Fitting a minibinder to an arginine-rich face of acylphosphatase

An arginine-rich surface poses a double problem for a binder. The charged tips need polar partners to replace the water they lose, while the aliphatic stems and the nonpolar residues between them need something to pack against. The target here, an acylphosphatase from Chloroflexota, presents such a surface. All structures and effects on binding described below are computed, not measured, and may be mistaken.

The target sequence is MPYIHEPGCIHIFVSGKVQGVGFRAFVQRTANVLGLSGWVRNVGYNQVEAIAEGSPDVLKRFLETIRVGPRGGRVDDVNFNWEVPLGEFDRFEIRYR

The starting 87-residue minibinder is HDLDLEDATVRELMEMINDKADIIRFLLEEAKYNPKFEKELKEALERQRAIMKRLKEVVESGEGVSEEEKERARKILEKHGKDFPLQ

This is the structural model for those sequences.
Amino acid sequence: MPYIHEPGCIHIFVSGKVQGVGFRAFVQRTANVLGLSGWVRNVGYNQVEAIAEGSPDVLKRFLETIRVGPRGGRVDDVNFNWEVPLGEFDRFEIRYR
Amino acid sequence: HDLDLEDATVRELMEMINDKADIIRFLLEEAKYNPKFEKELKEALERQRAIMKRLKEVVESGEGVSEEEKERARKILEKHGKDFPLQ
């Protein structure tokens, strides 16, 4: 669904037991259900990085859901910043680099 | 920017297969309640088959792939092969 009013962008780093537990798939599925665009990837051995674009209210829900995480994981910390949207994403994808 | 399957390493292909399998599991559940997810499910299944086909091709060529990587790739293909048969 296209954003009509105030698109936002959030840049997120999640630390914890978040690799090898289906976390990236959980993030992509959450973003797809919420109609967000962007990407998610593993960073180092204990972090996941994501960028999500969409309405700020929806992005806040995304962040809340990410904090809970999937059953097999454990979220220890979520650091995030609001950023200027790039408008270059047409879907939400997992990146491997 | 999406990773081109032709450029993907064996490790990246294996990670893609595991992630896509999790996504398909979520979509199968969603499609029970909402037929609008049937197209997304079909596309995900098609992409999973393409990724698995590429992994099999890279492993069978043998170029630049260690025996350890080949064994891990065979296990991943076996694990997911009955659910996503190669075309």
């Amino acid at each position: 669904m296209p954003y009509i009013h105030e698109p936002g962008c959030i840049h997120i780093f999640v630390s914890g037991k978040v690799q090898g537990v289906g976390f990236r798939a959980f993030v992509q599925r959450t973003a797809n259900v919420l109609g967000l665009s962007g990407w998610v990837r593993n960073v180092g051995y204990n972090q996941v990085e994501a960028i999500a674009e969409g309405s700020p209210d929806v992005l806040k829900r995304f962040l809340e859901t990410i904090r809970v995480g999937p059953r097999g994981g454990r979220v220890d910390d979520v650091n995030f910043n609001w950023e200027v949207p790039l408008g270059e994403f047409d879907r939400f994808e997992i990146r491997y680099r | 920017h999406d990773l081109d399957l032709e450029d993907a390493t064996v490790r990246e292909l294996m990670e893609m297969i595991n992630d896509k399998a999790d996504i398909i599991r979520f979509l199968l559940e969603e499609a029970k309640y909402n037929p609008k997810f049937e197209k997304e499910l079909k596309e995900a299944l098609e992409r999973q088959r393409a990724i698995m086909k590429r992994l099999k091709e890279v492993v069978e060529s043998g170029e630049g792939v260690s025996e350890e990587e080949k064994e891990r790739a065979r296990k991943i293909l076996e694990k997911h092969g009955k659910d996503f048969p190669l075309q």

The target's site spans a helix carrying R24, A25, F26, Q28, R29 and N32, the preceding loop at V21 and G22, and a stretch from E93 to R97. The binder lays its first helix across it, with E12 paired to target R97, E15 and D19 to target R24, and E30 to target R29. Each variant is compared with the template, the best design so far. Mutations always refer to the binder.

D2P/T9I/E15P is computed to be strongly unfavorable and yields no reliable binding mode. Binder E15 loses the carboxylate that paired with target R24 and the side chain that lay against Y96, and proline probably distorts the first helix too. The loop mutations, near target E93 and R97, cannot be judged separately.

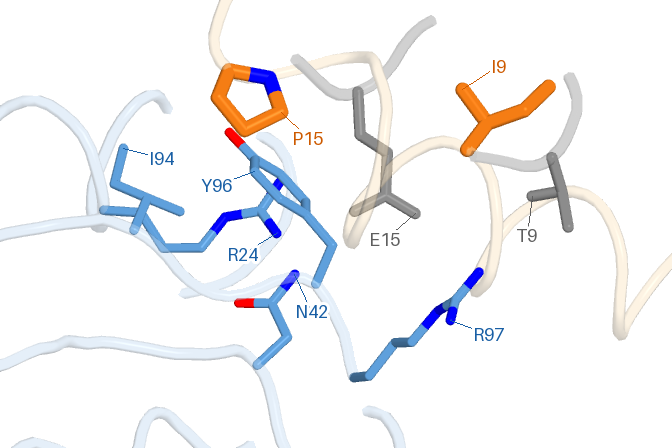
E15P and T9I overlaid on the earlier pose near target R24, Y96 and R97, with old side chains gray, new ones orange and target residues blue. The close-ups each come from a single predicted structure, whose polar contacts are dashed; the description keeps to bonds found in a majority of the models.

For D2N/D22F, the computed effect is favorable. Binder D22 touched only target A25, whereas phenylalanine also covers V21 and G22, a nonpolar patch that plausibly suits a ring better than a carboxylate. D2N removes a negative charge near target E93 without making a lasting contact. Either could help, and the pair becomes the template, although binder L3 slips off target R97.

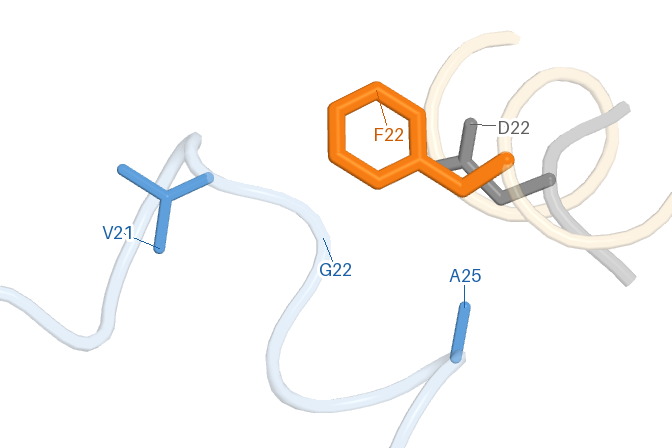
D22F beside target V21, G22 and A25.

N2E/F26M/K42E is also computed to be favorable. Binder M26 meets the same target residues as the phenylalanine did, A25, F26 and R29, and binder L27 now rests on R29. E2 grazes target R91, and position 42, in the second helix, has no persistent contact either way. A more pliable methionine or added negative charge facing a basic site could explain the gain. All three mutations are carried forward.

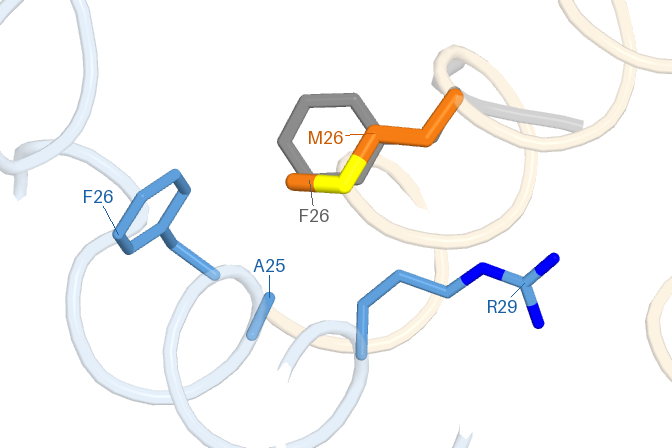
F26M against target A25, F26 and R29.

L3F comes out neutral in the calculation, so the template stays. The loop leucine, back against target R97 in this template, gives way to a phenylalanine with no stable partner, and binder L27 leaves target R29. Neither contact seems essential.

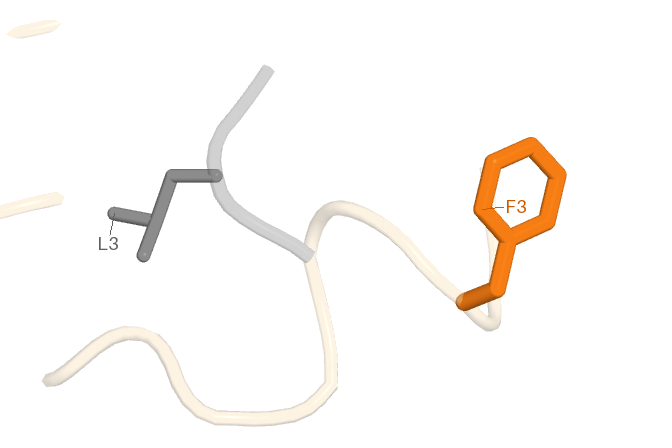
L3F, with the old binder overlaid on the new pose and no target residue near enough to draw.

H1Y/L27P/E30Q is computed to be highly unfavorable, leaving the complex without a dependable pose. Binder H1 only brushed target R91 and E93, so suspicion falls on the helical changes. Proline replaces the leucine lying on target R29 and may kink the helix, while glutamine cannot keep the salt bridge from binder E30 to that arginine.

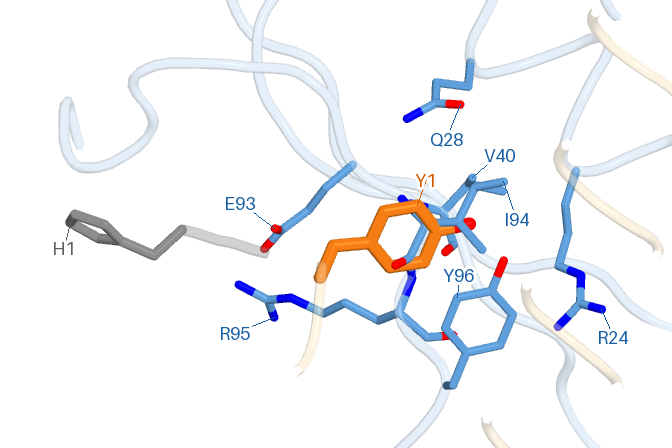
H1Y overlaid on the earlier pose, with target R24, Q28 and E93 through Y96.

R11Q makes essentially no computed difference and is not kept. Binder R11 donated a hydrogen bond to the backbone of target Y96, and glutamine makes no consistent contact, so that bond looks dispensable.

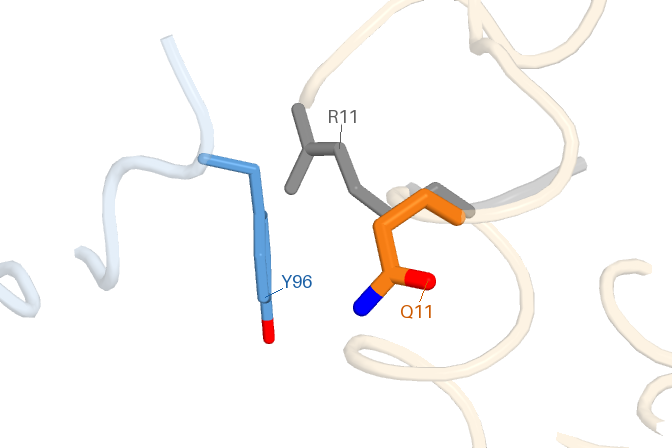
R11Q near target Y96.

With L5P/I23L, the computed change is strongly unfavorable, and the binder no longer docks convincingly. Binder L5 had no regular target partner, and I23 sat on target A25. Proline may constrain the loop, or leucine may fit differently, but the contacts do not explain so large a loss.

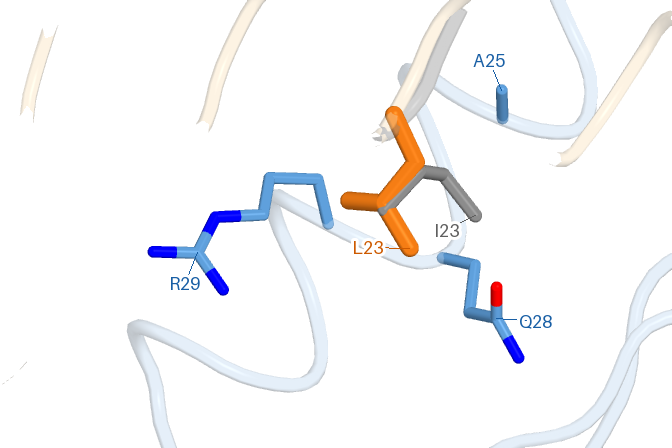
I23L overlaid on the earlier pose beside target A25, Q28 and R29.

D7E/R11S/M26E is computed to be unfavorable. Binder position 7 keeps its backbone hydrogen bond to target R97, and serine drops the seemingly dispensable bond to target Y96. That points toward M26E, which gains a salt bridge to target R29 but gives up packing on A25, F26 and R29, while binder L27 also disengages. An ion pair is probably poor compensation for that nonpolar cover.

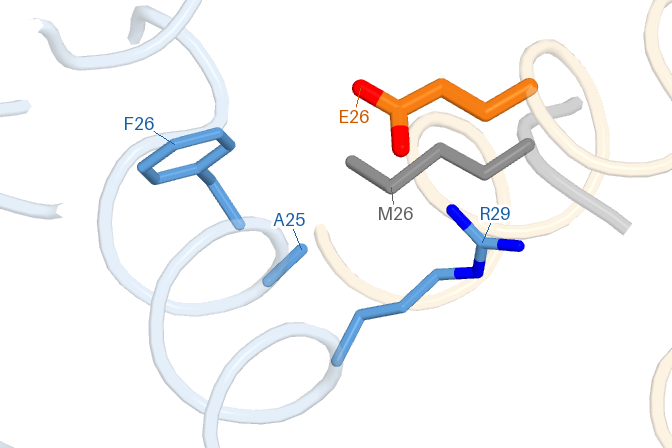
M26E beside target A25, F26 and R29.

D19E/M26N proves very unfavorable in the calculation, with no trustworthy pose. Binder D19 paired with target R24, hydrogen-bonded to Y96 and lay against I94 and Y96, an arrangement that one extra methylene could upset. Asparagine at 26 meanwhile puts a short polar group where methionine covered the target helix. Either could account for the loss.

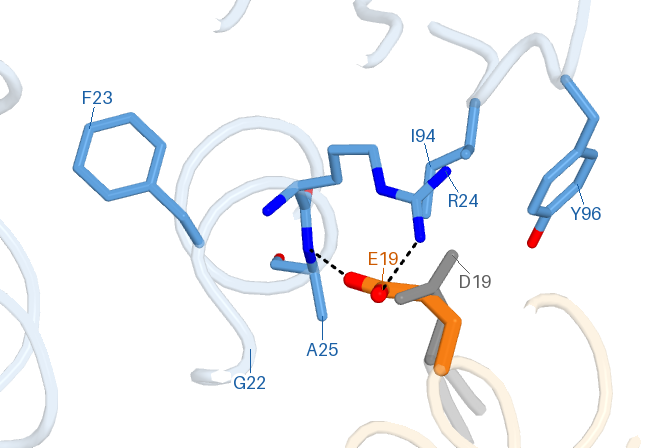
D19E among target R24, A25, I94 and Y96.

E2K/E15L is computed to be strongly unfavorable, and the binding mode becomes uncertain. Leucine at 15 might still lie on target Y96, but it cannot pair with R24 as glutamate did. Lysine at 2 reverses a charge near target R91, which may compound the problem.

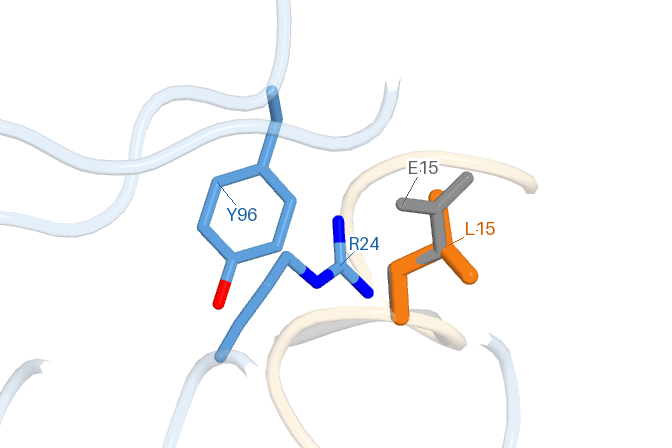
E15L overlaid on the earlier pose next to target R24 and Y96.

The computed effect of R11L/E12M/E30W is severely unfavorable, with no clear placement of the binder. Binder R11 has already been replaced without cost. The likelier damage comes from removing E12 and E30, whose salt bridges to target R97 and R29 hold opposite ends of the interface.

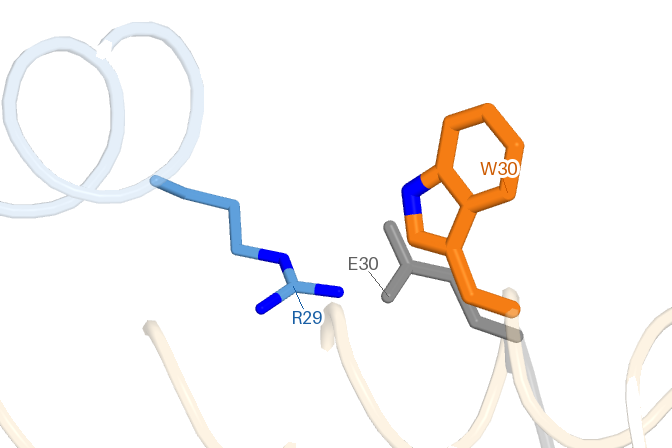
E30W overlaid on the earlier pose at target R29.

R11Q/L27Y is computed to be unfavorable. Glutamine again forfeits the bond to target Y96, but R11Q alone was neutral, which implicates L27Y. Tyrosine only skims target R29, where leucine packed, and the template's salt bridge from binder E40 to R29 disappears. The ring may disturb how the binder surrounds this arginine.

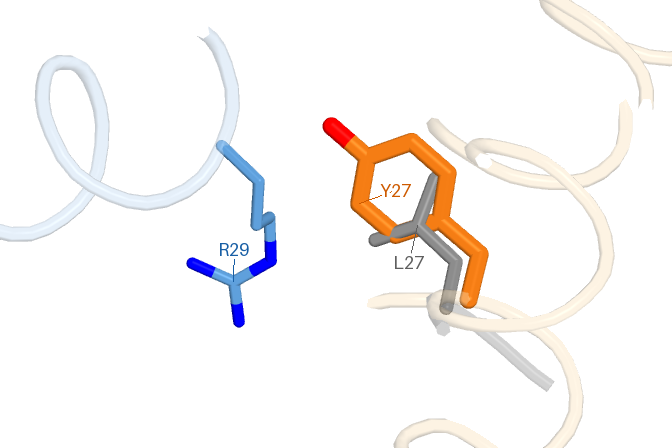
L27Y next to target R29.

For F22Q/L27F/F37Y, the calculation is likewise unfavorable. Glutamine at 22 keeps target G22 but lets go of V21. Binder F27 and Y37 both pack on target R29, as their predecessors did, and Y37 adds a hydrogen bond to it, yet binder E40 again loses its salt bridge. Reduced cover of V21 and crowding around R29 are both plausible causes.

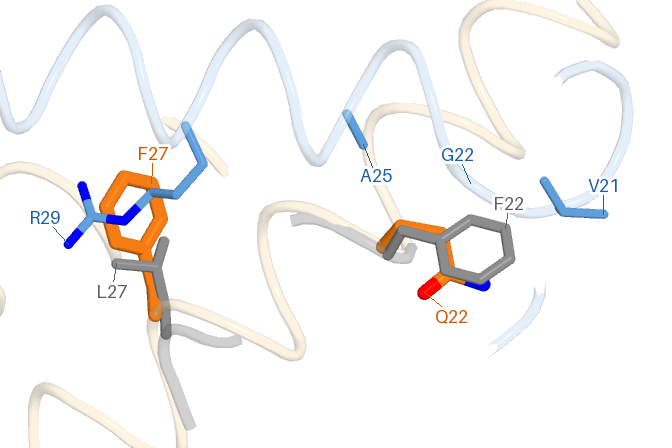
F22Q and L27F with target V21, G22, A25 and R29.

L3P/E15W/L27W is computed to be strongly unfavorable and produces no credible complex. Proline replaces the leucine on target R97, while tryptophans replace the acid paired with target R24 and the leucine on R29. Every variant so far that removes binder E15 has lost its pose, though always with other mutations present.

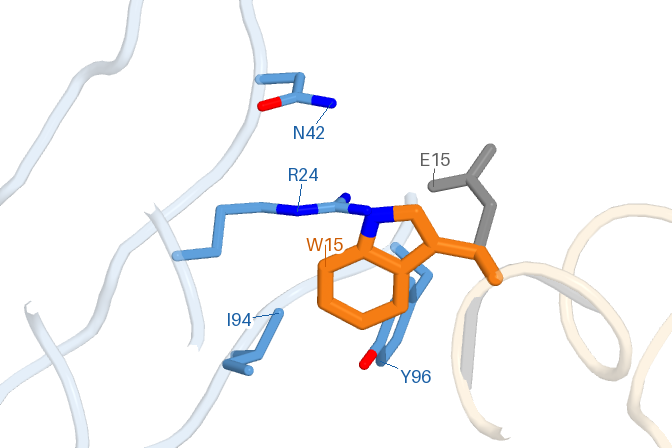
E15W overlaid on the earlier pose among target R24, N42, I94 and Y96.

I23Y is computed to be favorable. Isoleucine reached only target A25, whereas tyrosine extends along the target helix, packing on Q28 and R29 and hydrogen-bonding to R29 and N32. A ring tipped with a hydroxyl seems well suited to these side chains, with their nonpolar stems and polar ends. The gain belongs to this single mutation, which joins the template.

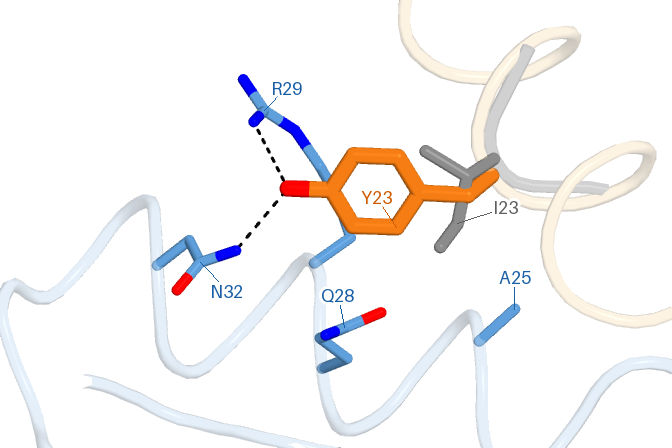
I23Y alongside target A25, Q28, R29 and N32.

L3T/D7H leaves the computed result about unchanged, and the template stands. Threonine abandons the leucine's contact with target R97, while histidine preserves the backbone hydrogen bond from binder position 7 to that residue. Aspartate, glutamate and histidine all make this bond, as expected of a main-chain interaction.

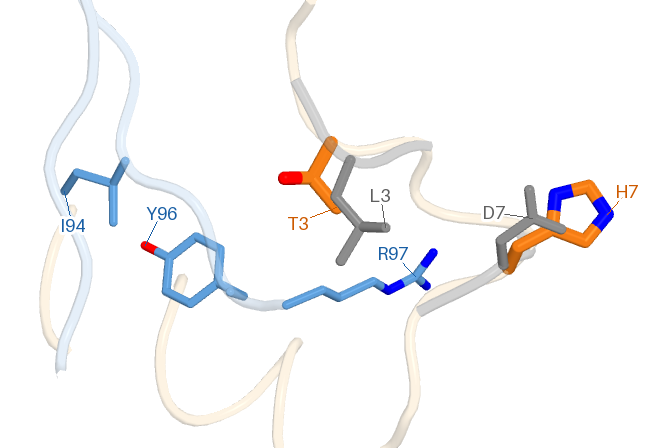
D7H and L3T near target I94, Y96 and R97.

E12D/Y23L/E30Y is computed to be highly unfavorable, without a well-defined pose. Aspartate may be too short to reproduce the contacts of binder E12 with target Y96 and R97. Leucine cannot make the tyrosine's hydrogen bonds to target R29 and N32, and E30Y removes a countercharge for R29. Their shares cannot be separated.

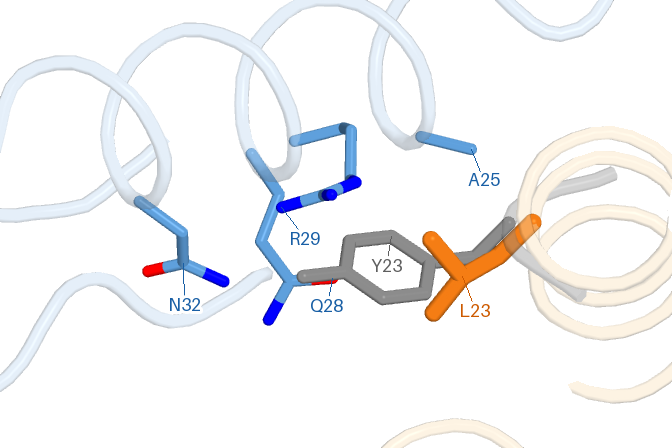
Y23L beside target A25, Q28, R29 and N32.

E2H/E30Y gives a strongly unfavorable computed result, again with no reliable binding mode. In this template binder E2 makes a backbone hydrogen bond to target E93, which histidine could in principle retain. Losing the salt bridge from binder E30 to target R29 is the more likely cause, although the charge at position 2 may matter too.

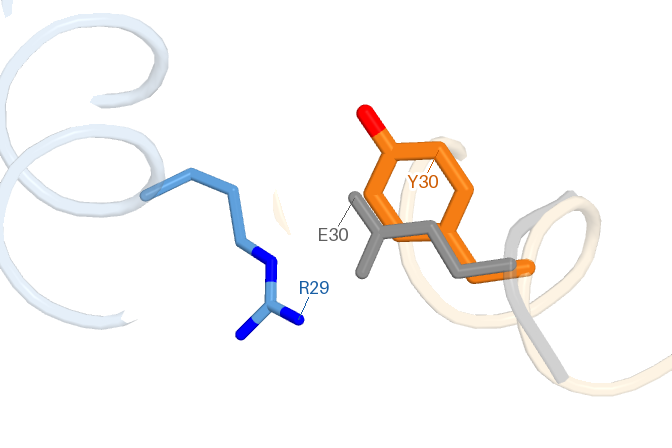
E30Y overlaid on the earlier pose at target R29.

The best design overall is the I23Y template, which carries D2E/D22F/I23Y/F26M/K42E relative to the start. It is computed to be far more favorable than the starting binder, and its interface is predicted with confidence.

Its sequence is HELDLEDATVRELMEMINDKAFYIRMLLEEAKYNPKFEKELEEALERQRAIMKRLKEVVESGEGVSEEEKERARKILEKHGKDFPLQ

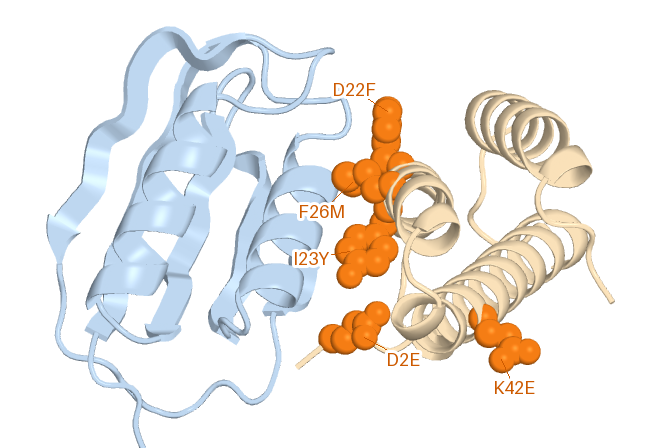
The final complex, with the target pale blue, the binder pale orange and side chains that differ from the start as orange spheres.

The predictions favor a first helix that meets each of the site's arginines with an acid: binder E12 for target R97, E15 and D19 for R24, and E30 for R29, assisted by E40 from the second helix. Binder E12, E15, M16 and D19 also enclose target Y96. Every variant altering E12, E15, D19 or E30 loses its pose, even with a conservative replacement, though none of these acids is tested alone.

Between the ion pairs, the predictions favor nonpolar cover, with phenylalanine at binder position 22 over target V21 and G22, methionine at 26 over A25 and F26, and leucine at 27 against R29. Tyrosine at 23, combining packing with hydrogen bonds to target R29 and N32, has the most direct support. Binder positions 3, 7 and 11 appear tolerant. The changes to avoid, judging mostly from combined mutations, are loss of the paired acids, polar side chains at 22 or 26, aromatic rings at 27, and proline within the binding helix.